# Shaping a minibinder for the antitoxin HigA

A phenylalanine stands out on one helix of HigA, beside a proline-rich loop and near a helical surface dotted with acidic side chains. Together they form the site for an 88-residue minibinder against this HTH-type transcriptional regulator and antitoxin from Rhodospira. All structures and binding outcomes here are predictions, untested by experiment.

Target: MPPVTVHPIRTDADHRAALARIEHLMAADTPADDDELTVLAALVEDWEDRHIPMAPPEPLAAIRFRMEQQGLTLDDLAPLLGGQARAEDVLAGRRDLTVPMIRALRDHLGIPADVLIGHGPASAA

Starting binder: MSEEFLKDYQKRFKAARKLFDNGISLPTALKLVLFNFFDKAEKEEGVSPKKAEEIAIELFLKFFPDFSKEEAEDKVRYIQFLYRAYQQ

Here is the predicted structure of the unmutated complex.
Amino acid sequence: MPPVTVHPIRTDADHRAALARIEHLMAADTPADDDELTVLAALVEDWEDRHIPMAPPEPLAAIRFRMEQQGLTLDDLAPLLGGQARAEDVLAGRRDLTVPMIRALRDHLGIPADVLIGHGPASAA
Amino acid sequence: MSEEFLKDYQKRFKAARKLFDNGISLPTALKLVLFNFFDKAEKEEGVSPKKAEEIAIELFLKFFPDFSKEEAEDKVRYIQFLYRAYQQ
Repeated sequence: MPPVTVHPIRTDADHRAALARIEHLMAADTPADDDELTVLAALVEDWEDRHIPMAPPEPLAAIRFRMEQQGLTLDDLAPLLGGQARAEDVLAGRRDLTVPMIRALRDHLGIPADVLIGHGPASAA
Repeated sequence: MSEEFLKDYQKRFKAARKLFDNGISLPTALKLVLFNFFDKAEKEEGVSPKKAEEIAIELFLKFFPDFSKEEAEDKVRYIQFLYRAYQQ
């Protein structure tokens, strides 16, 4: 196997170039490129861990996205959140999600609990 | 969704499995294939986000058959929510 030459990722432009190269290699599915693909992926992972932490989506944004995706309205959400007034308050950010609400949203809308709780420092436990 | 599009992403999922087998974290391996997949499925193939999710779960299970369906759903849905957060 000939040696693979790769460049460190130091800038946003380096990161975009590495991603573009990775995309090309994944689409080609050429076994001779497997070492280059793996090295580039490791470099991207390391850079993203330091510069673009994987932040969980905001719970309300996730709820709104799922509602749009499934064509759901406030009336559909109300039984899951304890009534229309409570559902309105939750969507407006005036009321926090409770554990029963999170369970209902997970079970009926398919939103992972980690998304509804968040993946930041508070959810690491 | 076109047969050519699906064949392309089967190759990309195969590559993601190789990355995972070689020690790249699953979230990174999935992000490298699924961000592009969701973007192209919606914008170029006209596929709804719900249909894109279903197809992505099927592709994941094909190349990661050691995961349960529930695990596949959780992993794919989490990456889809990340994709949406980046789209803000």

Each round makes several replacements in the best design so far and is compared with it. Residues belong to the binder unless marked as the target's or HigA's.

## The helical surface and the patch around HigA's Phe65

What happens with Leu19Tyr/Ser25Tyr/Leu32Val/Arg84Leu? Computed binding goes down sharply, and no reliable bound arrangement emerges. Previously, helix 1's Leu19 lay against target Leu37, Thr38 and Ala41, and loop residue Ser25 hydrogen-bonded to target Glu45. Tyrosines may crowd these spots, though there are no new contacts to judge by.

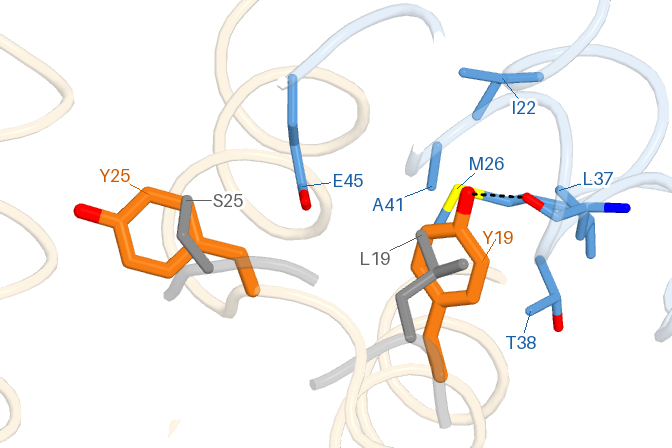
Leu19Tyr and Ser25Tyr near target Leu37, Thr38, Ala41 and Glu45, with old side chains gray, new ones orange and target residues blue. These views use one predicted model apiece and draw its polar contacts as dashes; the text counts only contacts that most of the models share.

How does Lys31Arg/Asn36Arg/Lys50Leu/Phe81Leu fare? Computed binding goes up, and all four replacements carry forward. In helix 2, Arg31 keeps the salt bridge to target Glu48 and adds contact with target Met54, while Arg36 turns a hydrogen bond with target Glu23 into a salt bridge. Leu50 reaches HigA's Gln70 as well as its Gln69. Helix 4's Leu81 touches less than phenylalanine did but retains target Pro57, Ala62, Phe65 and Val115. No single replacement can claim the gain.

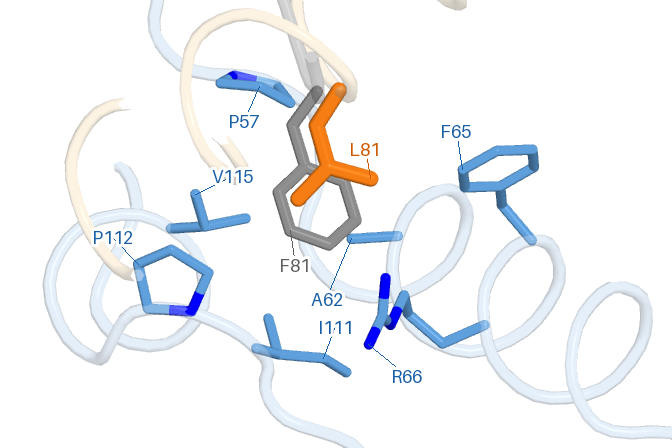
Phe81Leu among target Pro57, Ala62, Phe65 and Val115.

What follows from Arg31Met/Leu32Ile/Arg36Lys/Asp74Glu? Computed binding goes down. Positions 31 and 36 lose their salt bridges, while Ile32 keeps leucine's contacts with target Ile22 and Met26. Glu74 brings negative charge near target Asp114, so poorer charge matching is a plausible cause.

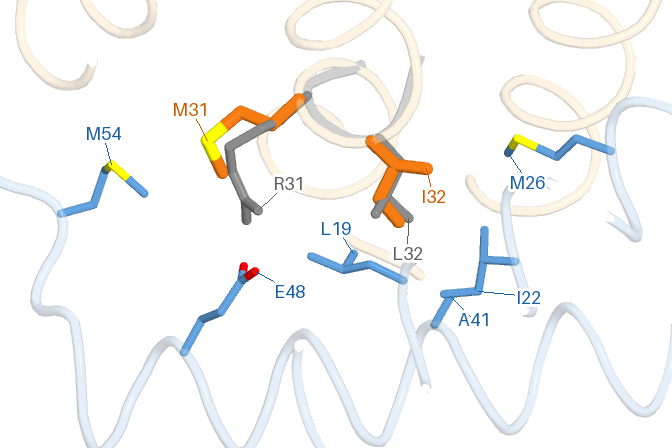
Leu32Ile and Arg31Met near target Ile22, Met26, Glu48 and Met54.

And Arg12Tyr/Asp74Ile/Leu82Lys/Tyr86Phe? This set lowers computed binding. Helix 1's Tyr12 still touches target Met26 and Ala27 but cannot replace arginine's salt bridge to target Glu23. Phe86, lacking a hydroxyl, loses the hydrogen bond to HigA's Ala55 backbone and the contact with its Met54. Both losses may matter.

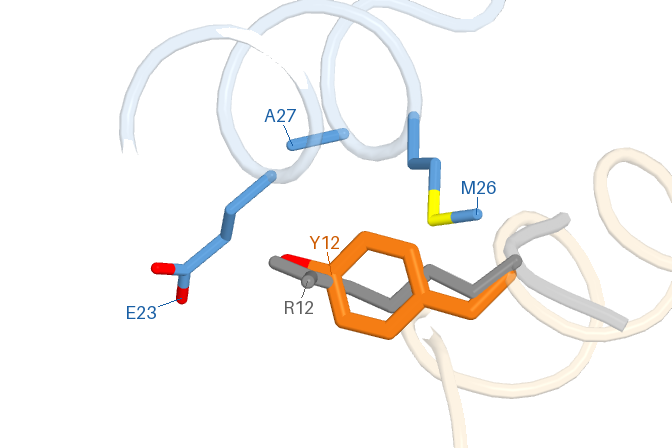
Arg12Tyr beside target Glu23, Met26 and Ala27.

Where does Lys11Asn/Arg12Asn/Lys14Asn/Leu81Val lead? Down goes computed binding. Neutral asparagines at 12 and 14 give up salt bridges to target Glu23 and Asp29, although Asn14 still hydrogen-bonds to the latter. Val81 seems too short to reach target Ala62 and Phe65.

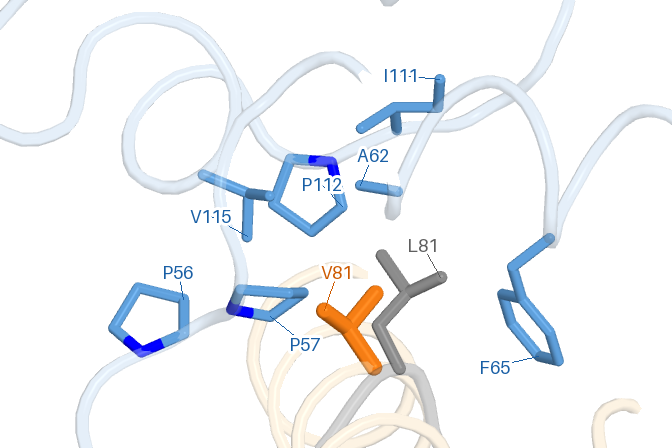
Leu81Val near target Pro57, Ala62, Phe65 and Val115.

What does Leu19Met/Glu53Phe/Arg77Gln/Tyr86Ser do? Computed binding falls steeply. Met19 keeps only target Leu37, Phe53 forfeits helix 3's salt bridge to target Arg66, and Ser86 loses steady contact. Gln77 swaps a like-charge encounter with that arginine for a hydrogen bond, but leaves target Gly110 and Pro112. Any relief from repulsion appears outweighed.

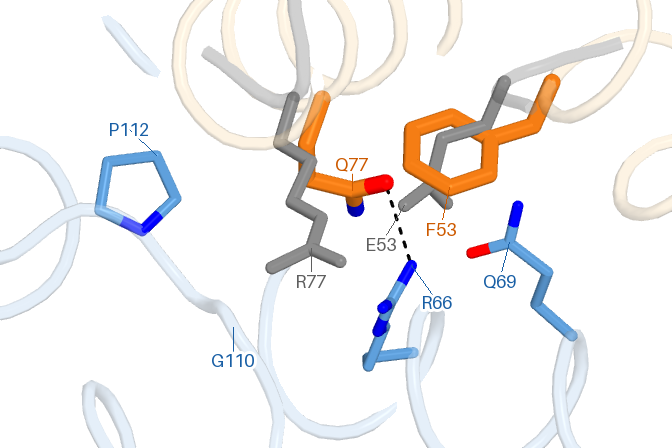
Arg77Gln and Glu53Phe near target Arg66, Gln69, Gly110 and Pro112.

## HigA's proline-rich loop and its surroundings

What comes of Glu45Pro/Ser48Thr/Ala56Gly/Ala85Lys? Computed binding rises, making this the best design so far and the base for what follows. Where alanine had no steady contact, helix 4's Lys85 hydrogen-bonds to the backbone of target Ala55 and Pro56 and forms a salt bridge with target Glu58. That is the likeliest explanation, although the other three replacements, which make no steady target contact, could affect the binder's shape.

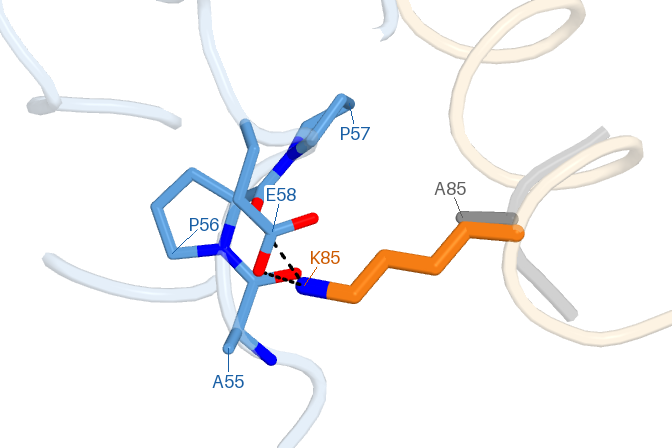
Ala85Lys beside target Ala55, Pro56, Pro57 and Glu58.

How about Arg12Phe/Pro27Lys/Leu81Ile/Leu82Phe? The result is a large drop in computed binding. Lys27 gains a salt bridge to target Asp49, but Phe12 loses the one to target Glu23. Ile81 gives up target Ala62 and Val115, and Phe82 only grazes the loop where leucine met target Pro57. Shape seems to matter here as well as hydrophobicity.

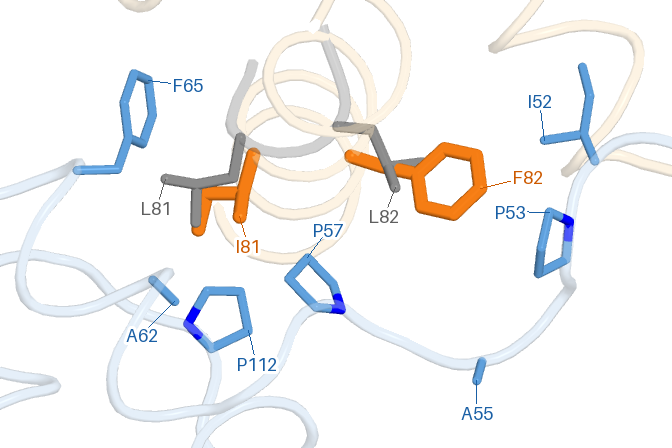
Leu81Ile and Leu82Phe near target Ala55, Pro57, Ala62 and Phe65.

What is the effect of Leu32Gln/Glu53Pro/Leu81Arg/Tyr86Leu? Computed binding goes far down, and the binder shifts on the target. Arg81 loses steady contact with the nonpolar patch, probably a poor home for a charge. Pro53 loses the salt bridge and may distort helix 3, while Leu86 trades tyrosine's contacts for target Ile52.

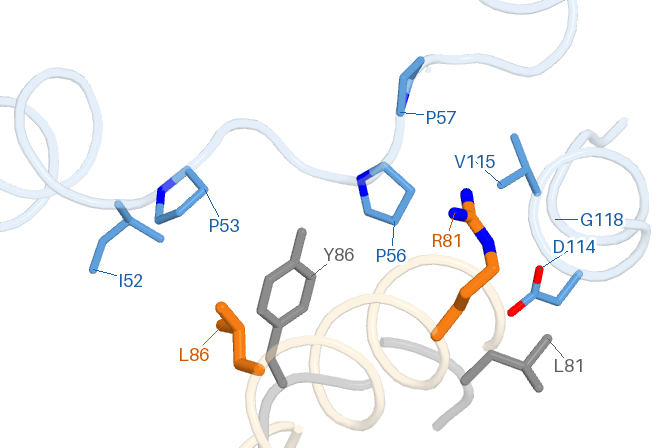
Leu81Arg and Tyr86Leu near target Ile52, Pro57 and Val115.

## Helix 1, its adjoining loop and helix 4

What happens under Asp8Ala/Lys14Asn/Ile24Phe/Ser25Lys? Computed binding declines. Phe24 adds target Thr38 to isoleucine's contacts, and Lys25 pairs with target Asp49. However, serine's hydrogen bonds to target Glu45 and the salt bridge to target Asp29 from position 14 disappear. The new contacts apparently do not compensate.

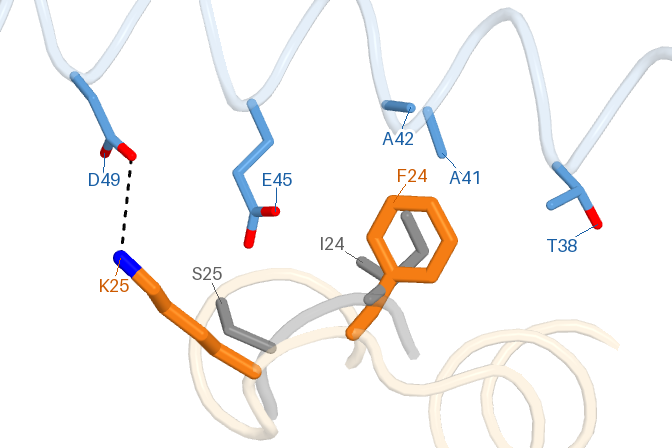
Ile24Phe and Ser25Lys near target Thr38, Ala41, Glu45 and Asp49.

How does Lys14Phe/Ala16Glu/Leu19Ile/Leu82Tyr turn out? Computed binding drops heavily. Phe14 leaves target Asp29, and Ile19 loses target Thr38 and Ala41. Tyr82 hydrogen-bonds to the backbone of target Met54 and Ala55, but Tyr86 loses its own bond to that loop, so the tyrosines may compete.

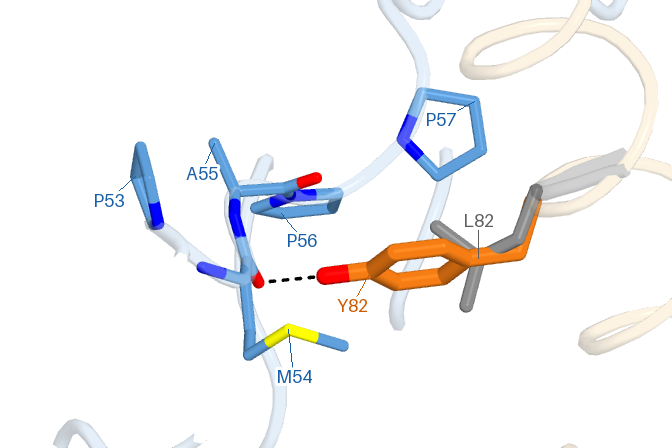
Leu82Tyr along target Met54, Ala55 and Pro57.

What about Arg36Met/Tyr78Met/Leu82Lys/Lys85Arg? Computed binding holds about level, and the set is not kept. Met36 touches target Glu23 without a salt bridge, and Met78 retains target Val115 among otherwise changed neighbors. Arg85 keeps lysine's backbone hydrogen bonds but not the pairing with target Glu58, while Lys82 adds a bond to HigA's Met54 backbone. Gains and losses may balance.

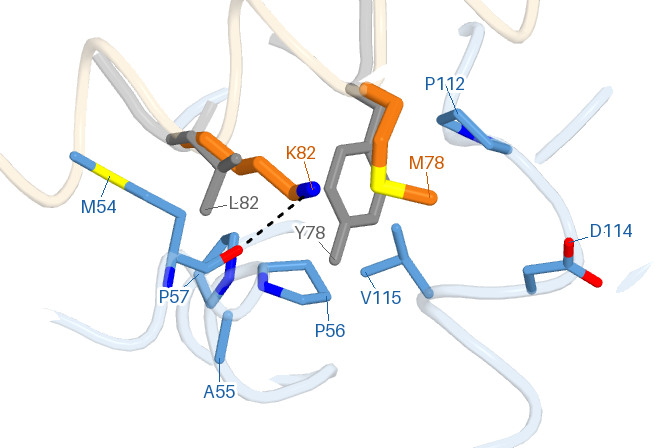
Tyr78Met and Leu82Lys near target Met54, Pro56, Pro112 and Val115.

What results from Leu19Ile/Thr28Ile/Glu53Asp/Lys85Ala? Computed binding goes down. Asp53 preserves the salt bridge to target Arg66, but Ile19 again misses target Ala41, and Ile28 lacks threonine's hydroxyl for target Glu45. Ala85 merely touches target Pro57. Losing lysine's polar contacts fits a useful role for Lys85 without isolating it.

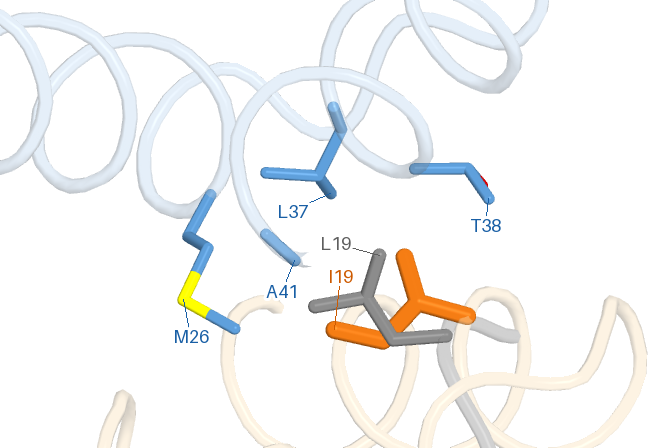
Leu19Ile near target Leu37, Thr38 and Ala41.

Where does Arg12Tyr/Lys18Asp/Ile24Val/Arg31His leave the design? Its computed binding is much lower. Lys18 had paired with target Asp29 and Asp34, whereas Asp18 probably repels the latter. Tyr12 and His31 also lose salt bridges, and the smaller Val24 no longer reaches target Ala42.

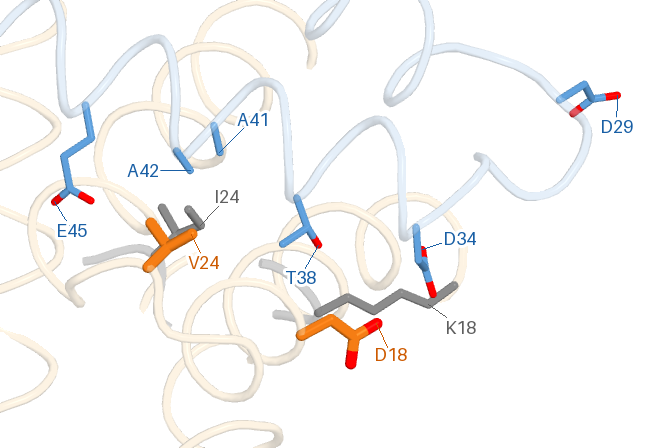
Ile24Val and Lys18Asp near target Asp29, Asp34, Ala41 and Ala42.

## Both flanks of the interface

What does Asn22Met/Pro49Met/Gln80Arg/Leu82Asp bring? A steep fall in computed binding follows. Met22 touches target Thr38 without asparagine's hydrogen bond. Met49 and Arg80 both lose target Phe65, and Asp82 loses target Pro57. Stripping contacts from these nonpolar rings is a likely cost.

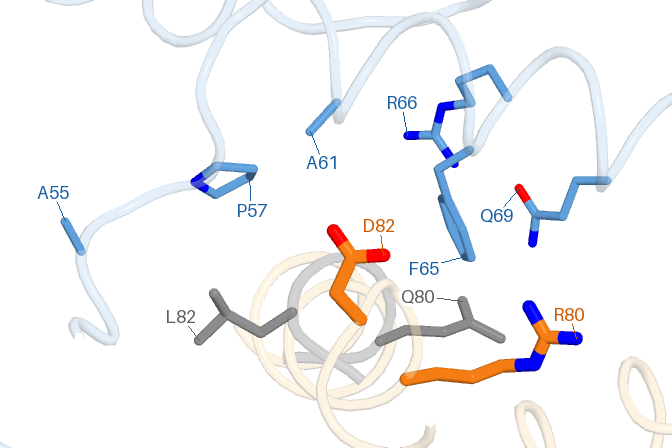
Gln80Arg and Leu82Asp near target Pro57, Phe65 and Arg66.

How does Leu6Ala/Asp8Ser/Pro27Phe/Arg36Leu compare? Computed binding is essentially unchanged, so the best design so far stays. Ala6 and Ser8 make no steady contact, and Phe27 gains target Met54. Leu36, like methionine earlier, touches target Glu23 without a charge, suggesting that this salt bridge is dispensable or can be offset.

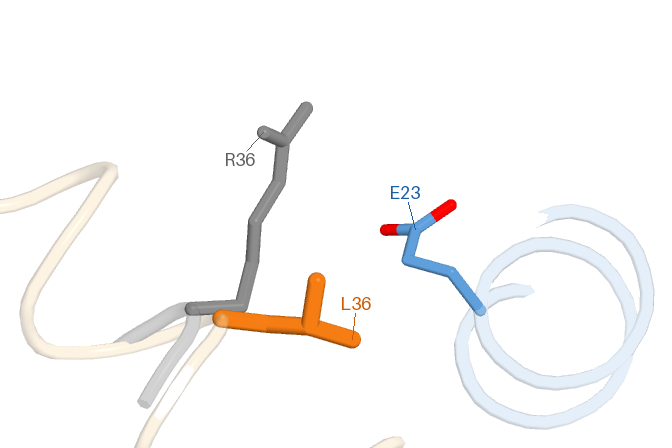
Arg36Leu beside target Glu23.

And Asp8Glu/Arg12Lys/Leu32Ile/Leu82Tyr? Despite mostly conservative chemistry, computed binding goes down sharply. Lys12 and Ile32 retain the old contacts, but Glu8 approaches the like charge of target Glu23. Tyr82 leaves target Pro57 to touch HigA's Met54 and hydrogen-bond to its Pro53 backbone. These changes do not fully explain so large a drop.

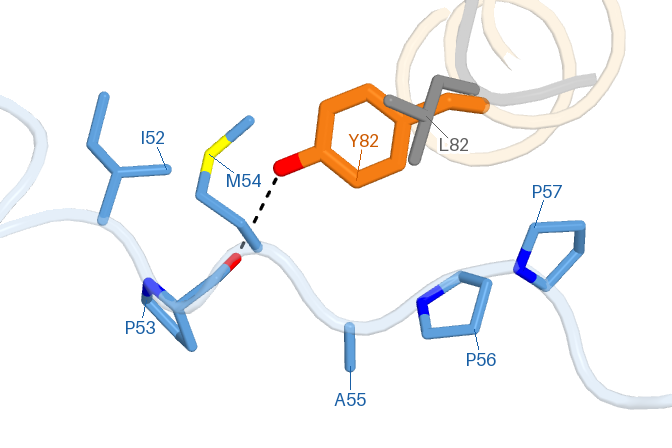
Leu82Tyr near target Pro53, Met54 and Pro57.

What follows Lys11Gln/Lys14Ile/Arg31Pro/Leu82Phe? Computed binding ends up far lower. Gln11 and Ile14 lose contact with target Asp29, and Gln11 also drops the hydrogen bond to HigA's Ala27 backbone. Pro31 abandons target Glu48 and Met54 and may disturb helix 2. Phe82 spreads along the target loop, apparently without making up for this.

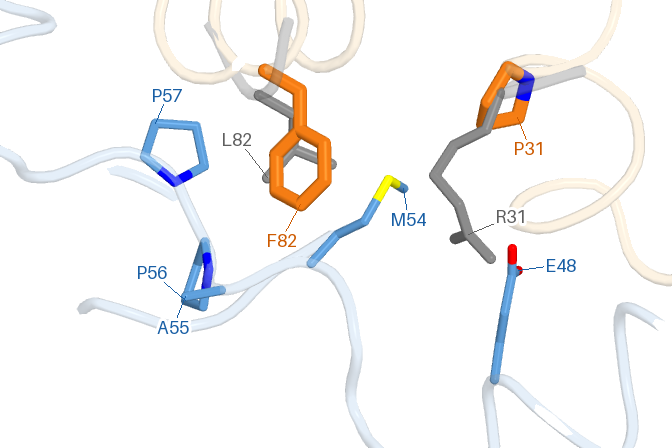
Leu82Phe and Arg31Pro near target Glu48, Met54 and Pro57.

## What HigA wants from a binder

The overall best design combines Lys31Arg/Asn36Arg/Lys50Leu/Phe81Leu with Glu45Pro/Ser48Thr/Ala56Gly/Ala85Lys. Its computed binding is far above the start's, with a confidently predicted interface.

Final binder: MSEEFLKDYQKRFKAARKLFDNGISLPTALRLVLFRFFDKAEKEPGVTPLKAEEIGIELFLKFFPDFSKEEAEDKVRYIQLLYRKYQQ

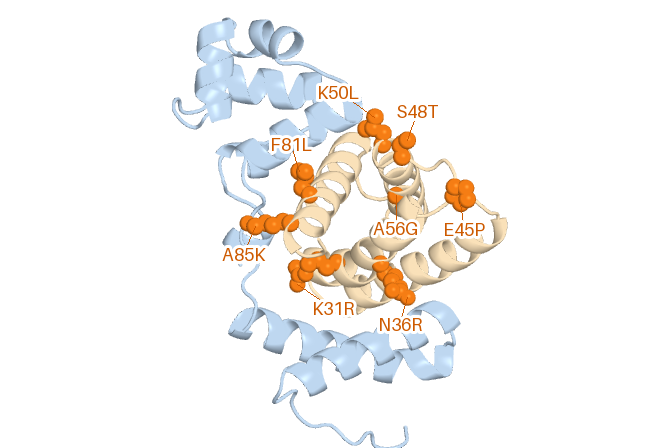
The whole final complex, with the target pale blue, the binder pale orange and side chains that differ from the start as orange spheres.

Because replacements always come in groups, preferences at single positions are inferences. The predictions favor positive side chains at 11, 12, 14, 18 and 31, facing HigA's Glu23, Asp29, Asp34 and Glu48, and an acid at 53 opposite its Arg66. Position 36 appears more tolerant.

For nonpolar contacts, they favor leucine at 19 and 32 and isoleucine at 24 along the helical surface, with Leu81, Pro49 and Gln80 around target Phe65. Small hydrogen-bonding residues suit 22, 25 and 28, opposite target Thr38 and Glu45. The exposed backbone of HigA's proline-rich loop suits a long, basic donor at 85 and tyrosine at 86.

The predictions argue against acids facing the acidic surface, substitutes for leucine at 19, a short, β-branched or charged residue at 81, aromatics or aspartate at 82, and prolines within binder helices 2 and 3 at positions 31 and 53.